Editing an antibody Fv against the copper resistance protein CopC

Target, CopC from Hyphomicrobiales: MLRVFSVMVGASLLVSTALAHSSKEGTMPEDGAVLEVAPAEISILFDEAATLTRVALTHSHGDVSDETRLDAPRDATDAATLEAPDLGPGTYTVDWRALSSDGHPVNGSFSYTVTGD

Starting Fv: VH: EVQLQESGPSLVKPSQTLSLTCSVTGDSVTSRGWSWIRKFPGNKLEYMGYITINGLTYYHPSLKSRISITRDTSKNQHYLQLSSVTTEDTATYYCANKKGEYWGEGTLVTVSA VL: DIVLTQSPATLSVTPGDSVSLSCRASQSVGDKLHWYQQKSHESPRLLIKYASTLESGIPSRFSGSGSGTDFTLSINSVETEDFGMYFCQQRDGFQPTFGGGTKLEIK

The site combined a stretch of CopC strands, including E25 to M28 and L45, with loops bearing D47, E48 and D78. It thus offered acidic side chains around a small hydrophobic patch. At the start, heavy CDR-H2 lay against T77 to A79, CDR-H3 lysines paired with D78 and E48, and the light chain covered E25 and the patch. All structures and outcomes here were computed, and none was confirmed by experiment.

Binder residues are marked heavy or light and numbered sequentially along each chain; unmarked residues belong to CopC. Each trial edited the parent sequence, the best design up to then, and was compared with it.

1. Heavy I53->Q + light D31->H made predicted affinity much lower. Heavy I53 had rested against T77 and D78 and hydrogen-bonded to D78 through its backbone, while light D31 had no stable contact. The variant could not be placed reliably. Losing the branched hydrophobic side chain was the likelier cause, though the edits were not separated.

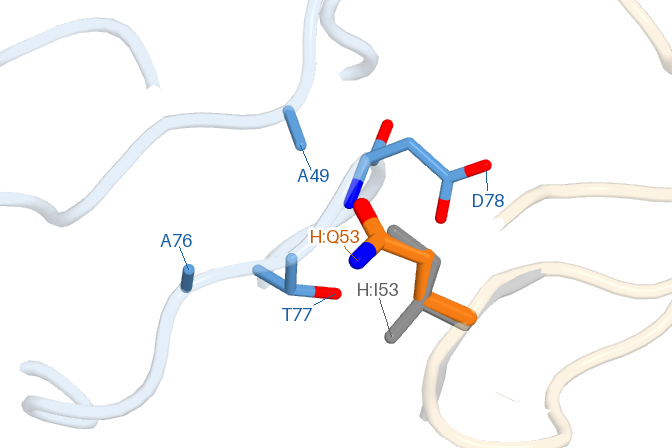
Heavy I53->Q, laid onto the parent pose near A49, T77 and D78, with the old side chain gray, the new one orange and target residues blue. Each close-up shows one of several predicted models, with close polar atoms joined by dashes; the text goes by what most predictions agree on, which may be fewer bonds.

2. Heavy G33->A + light Y50->R gave a poorer predicted binder. Heavy G33 had only grazed D78, and light Y50 had brushed E25 and D47. Arginine might seem suited to those acids, but no dependable complex emerged, and such faint contacts did not explain the loss.

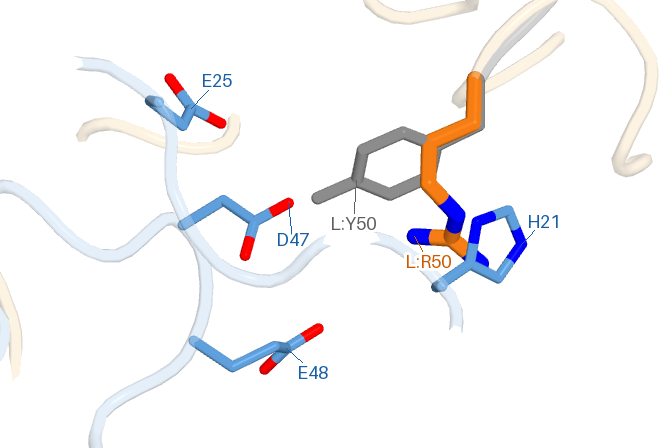
Light Y50->R, laid onto the parent pose near E25, D47 and E48.

3. Heavy N54->L + light G93->Y was predicted to be very harmful. Heavy N54 had hydrogen-bonded to T77, which a leucine side chain cannot do. Light G93 in CDR-L3 had bonded backbone to backbone with E25, a close approach that a tyrosine ring may have crowded. The binding mode became uncertain, and either edit could have been responsible.

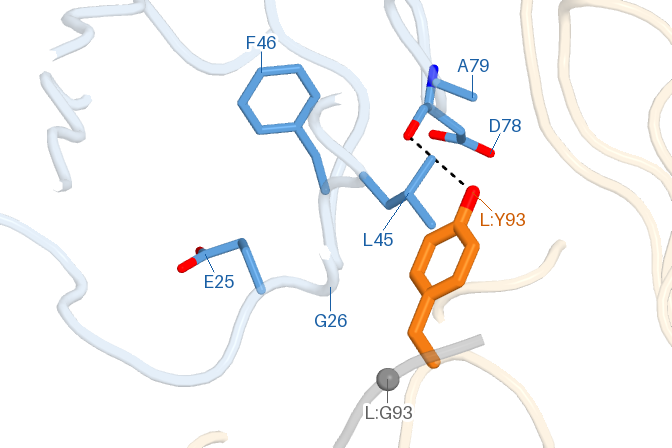
Light G93->Y with E25, G26, L45 and D78.

4. Heavy I53->G underperformed badly in silico. Its position on the target was unresolved. Glycine retains the backbone atoms that had bonded to D78, so this lone edit suggested that the isoleucine side chain mattered, either by covering T77 and D78 or by steadying CDR-H2.

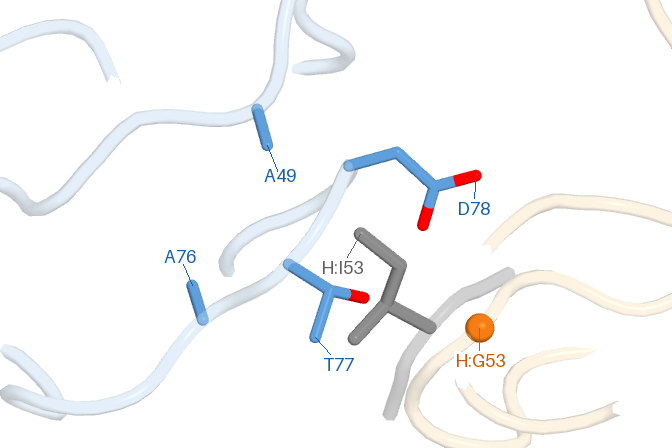
Heavy I53->G beside A49, A76, T77 and D78.

5. With heavy Y50->E, the Fv was less likely to bind, by the model. The tyrosine in CDR-H2 had leaned on L45, and no convincing arrangement was found without it. Glutamate probably suited neither that hydrophobic neighbor nor the acidic surroundings.

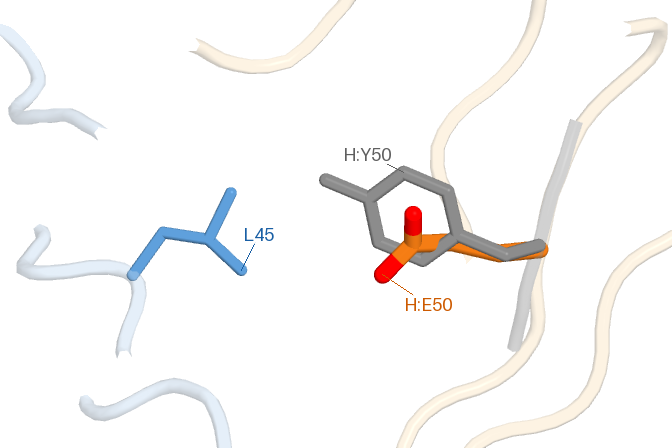
Heavy Y50->E, laid onto the parent pose beside L45.

6. Heavy G33->L + light G93->L produced a far poorer predicted binder. The glycines had sat close to D78 and E25, respectively, and with leucines there the docking was unreliable. Added bulk may have held the chains off the target, although the pair did not reveal which position was sensitive.

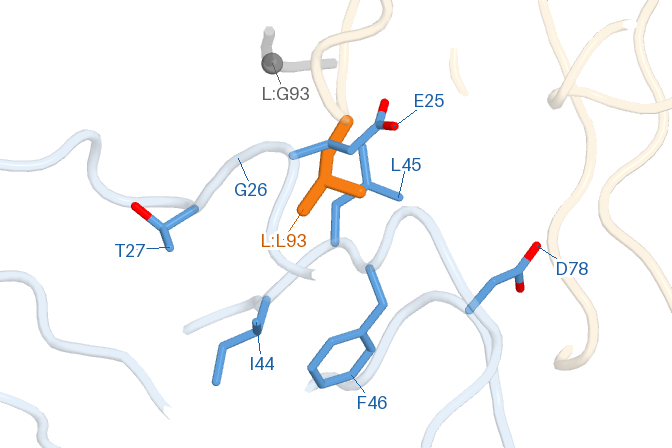
Light G93->L, laid onto the parent pose near E25, G26, L45 and F46.

7. After heavy L56->E + light G93->E, predicted affinity was lower. Heavy L56 had skimmed A79 and T81, and light G93 had held the backbone of E25. No new contacts could be assigned with confidence. Both edits brought negative charge toward an acidic surface, making repulsion a plausible explanation.

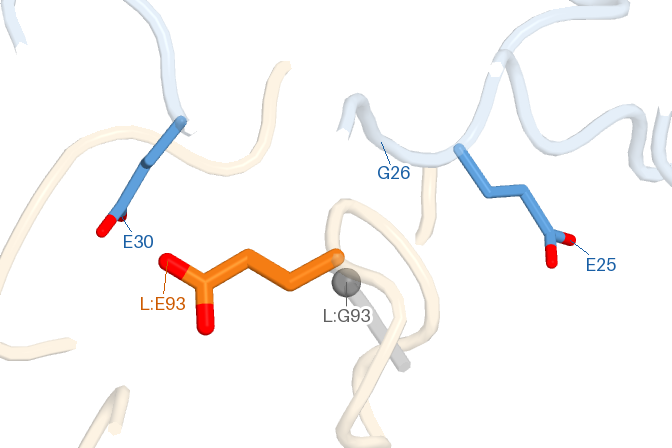
Light G93->E with E25, G26 and E30.

8. Light K32->L left the Fv much less likely to bind, by the model. This CDR-L1 lysine had lain along E25 and hydrogen-bonded to the backbone of K24. The variant had no well-defined placement. Leucine kept hydrocarbon bulk but lacked the charged amino group, which was probably what this acidic edge favored.

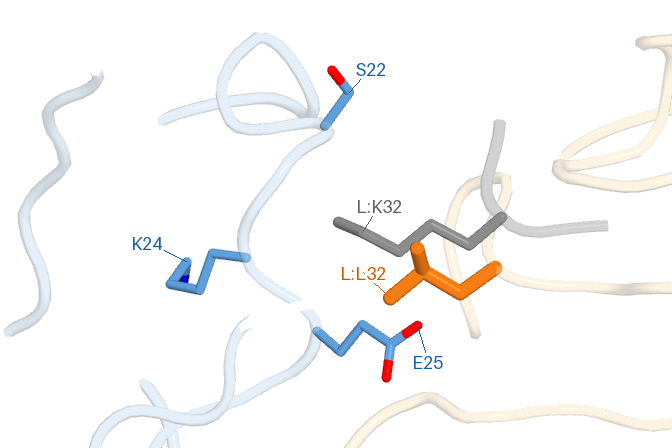
Light K32->L beside S22, K24 and E25.

9. Light D92->N + light F94->P underperformed by a wide margin in silico. Light D92 had been peripheral to E25, whereas light F94 had spread across G26, T27, M28, S43 and L45. The complex was no longer predicted with confidence. Proline removed that broad ring and could have bent CDR-L3, making it the stronger suspect.

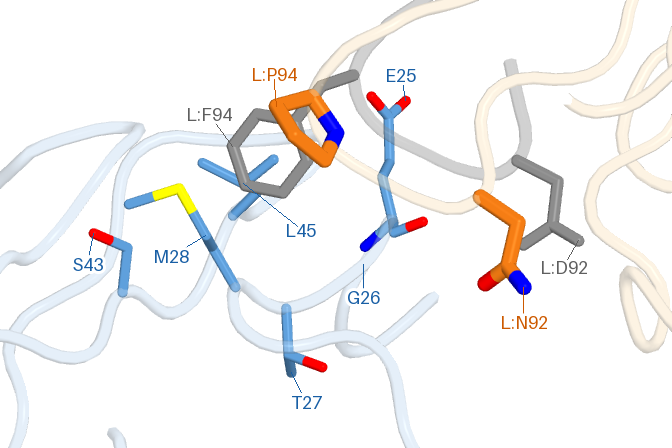
Light D92->N + light F94->P with E25 to M28, S43 and L45.

10. Heavy L56->R + heavy K98->R was predicted to be helpful and became the parent sequence. Where leucine had made only glancing contact, heavy R56 formed a salt bridge with E41 and lay against T81, hydrogen-bonding to it. Heavy K98 had paired with D78; heavy R98 instead paired with E25, rested on L45 and bonded to the backbone of F46. Nearby, the heavy G33 backbone gained a bond to D78, while heavy T52 eased away from that residue. Arginine's reach and broad hydrogen-bonding tip seemed to suit these acids, but neither edit could be credited alone.

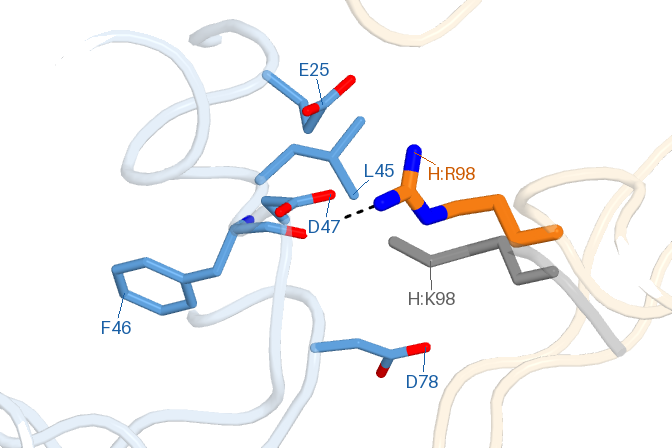
Heavy K98->R among E25, L45, F46, D47 and D78.

11. Heavy T52->F + heavy R98->K made predicted affinity far lower. Heavy T52 had made only light contact with T77 to A79; the phenylalanine pressed against L45, D78 and A79, and the Fv shifted. Lysine at heavy 98 kept the E25 salt bridge but lost L45 and F46, and the hydrogen bonds from heavy N54 to T77 and heavy Y58 to T81 disappeared. Despite some new contacts, the ring may have been too large, the lysine a weaker anchor, or both.

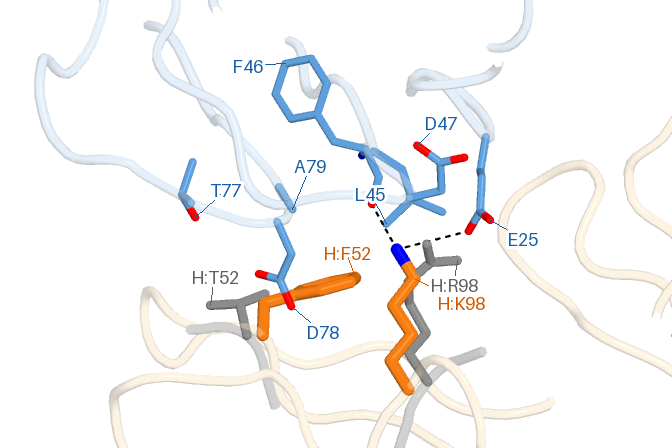
Heavy T52->F + heavy R98->K with E25, L45, F46, D78 and A79.

12. Heavy T52->V outperformed the parent sequence in silico and was carried forward. Valine has nearly the shape of threonine, with a methyl replacing the hydroxyl, and it settled against D78 and A79. Heavy N54 gained a bond to the A79 backbone, and heavy R98 added a salt bridge with D78. A compact nonpolar group apparently seated this loop better, outweighing losses such as the bond from heavy Y58 to T81.

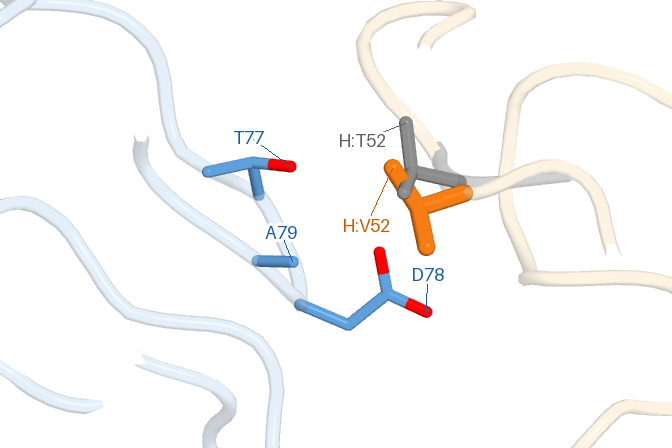
Heavy T52->V beside T77, D78 and A79.

13. Heavy K99->R + light R91->W was a poorer predicted binder. Heavy K99 had bonded to the D47 backbone and formed a salt bridge with E48; arginine kept only the former. Light R91 had paired with E25, whereas tryptophan lay against L45. Light Y50 picked up contact with D47, but this and the new hydrophobic contact evidently did not repay the lost charge pairs.

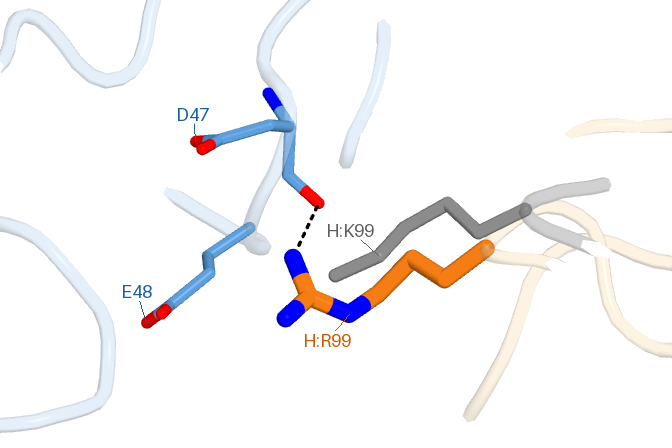
Heavy K99->R beside D47 and E48.

14. Heavy R98->M + light K32->W was predicted to be severely harmful. Heavy R98 had bridged E25 and D78 while contacting L45 and F46, and light K32 had flanked E25. The variant could not be docked with any certainty. Both edits removed positive charge near E25, probably leaving it poorly compensated.

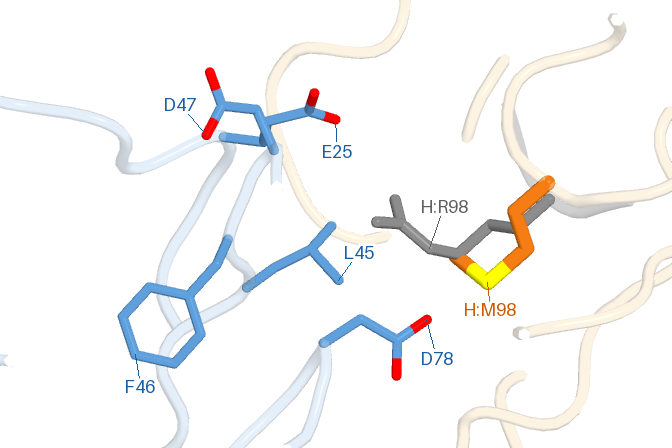
Heavy R98->M, laid onto the parent pose among E25, L45, F46 and D78.

15. With light F94->S, predicted affinity was much lower. The ring had covered T27, M28, S43 and L45, and no trustworthy complex formed without it. Small, polar serine could hardly replace that surface. This single edit supported the suspicion about light F94 from trial 9.

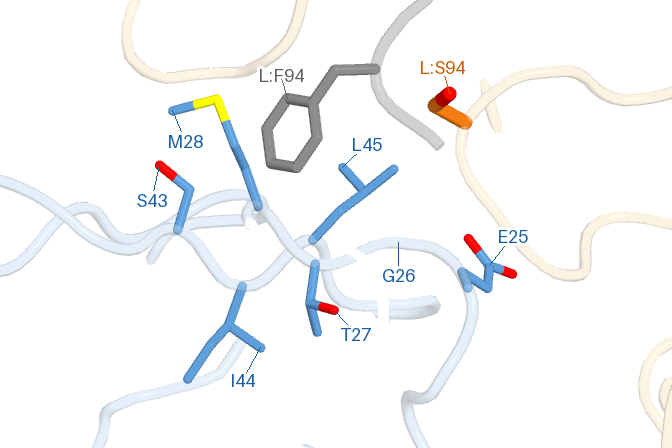
Light F94->S facing T27, M28, S43 and L45.

16. Heavy K99->R + light G93->S made the Fv more likely to bind, by the model, and both edits were kept. Heavy R99 lay along D47 and formed a salt bridge with it, replacing the lysine's links to E48 and the D47 backbone. Light S93 preserved the backbone bond to E25, presumably being small and neutral enough to fit. Heavy Y50 regained L45, heavy I53 reached A49, and light Y50 switched its hydrogen bond from E25 to D47, while light K32 drew back from E25. The same arginine had appeared in trial 13, which pointed to light R91->W as the problem there, though its own contribution remained unisolated.

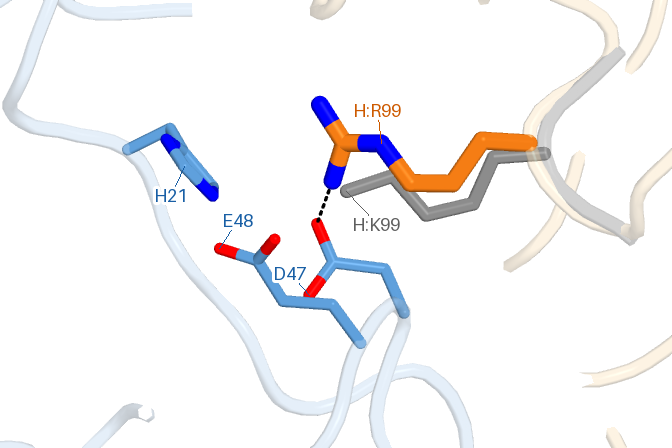
Heavy K99->R near H21, D47 and E48, with the old binder laid onto the new pose.

17. Heavy I53->K + heavy Y58->L gave a much poorer predicted binder. Heavy I53 had nestled against A49, T77 and D78, while heavy Y58 had only fringed M28, A79 and T81. The placement was again uncertain. Although lysine offered a charge near D78, the result fitted a preference for isoleucine here; the heavy Y58 edit may also have contributed.

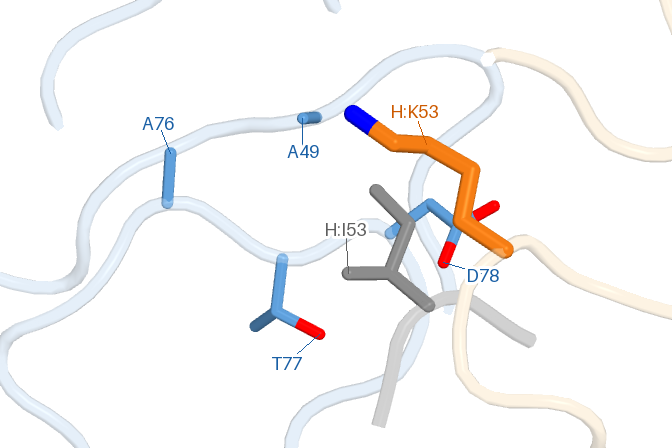
Heavy I53->K beside A49, A76, T77 and D78.

The best design came from trial 16 and carried heavy T52->V + heavy L56->R + heavy K98->R + heavy K99->R + light G93->S. Its predicted affinity was far higher than at the start, and its interface was modelled with confidence.

Final Fv: VH: EVQLQESGPSLVKPSQTLSLTCSVTGDSVTSRGWSWIRKFPGNKLEYMGYIVINGRTYYHPSLKSRISITRDTSKNQHYLQLSSVTTEDTATYYCANRRGEYWGEGTLVTVSA VL: DIVLTQSPATLSVTPGDSVSLSCRASQSVGDKLHWYQQKSHESPRLLIKYASTLESGIPSRFSGSGSGTDFTLSINSVETEDFGMYFCQQRDSFQPTFGGGTKLEIK

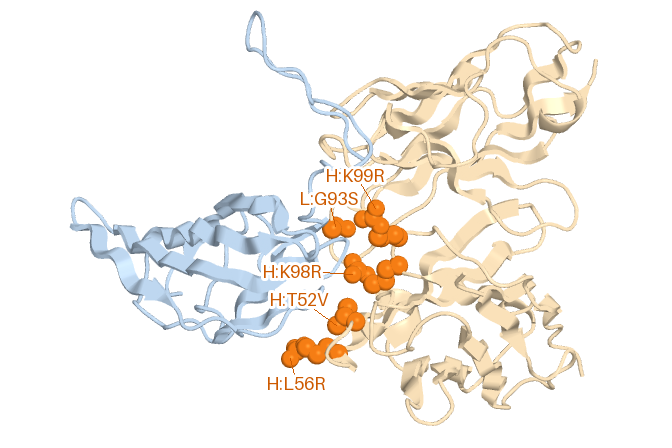
The final complex, with the target pale blue, the binder pale orange and side chains that differ from the start as orange spheres.

The predictions favored positive side chains placed to meet CopC's acids: heavy R98 between E25 and D78, heavy R99 at D47, heavy R56 at E41, and light R91 and light K32 near E25. They favored aromatic cover for the patch around L45, from light F94 and heavy Y50, and branched nonpolar residues, heavy V52 and heavy I53, against the T77 to A79 segment. Light 93 did best with a small neutral residue that preserved the backbone bond to E25, and heavy 33 stayed glycine, though both were tested only in pairs.

The changes to avoid, by the model, were adding acids, removing positive charge near E25, stripping those aromatic rings, replacing heavy I53, and putting bulk at heavy 33, heavy 52 or light 93. Positive charge was no general remedy, since the variants with lysine at heavy 53 or arginine at light 50 both underperformed in silico.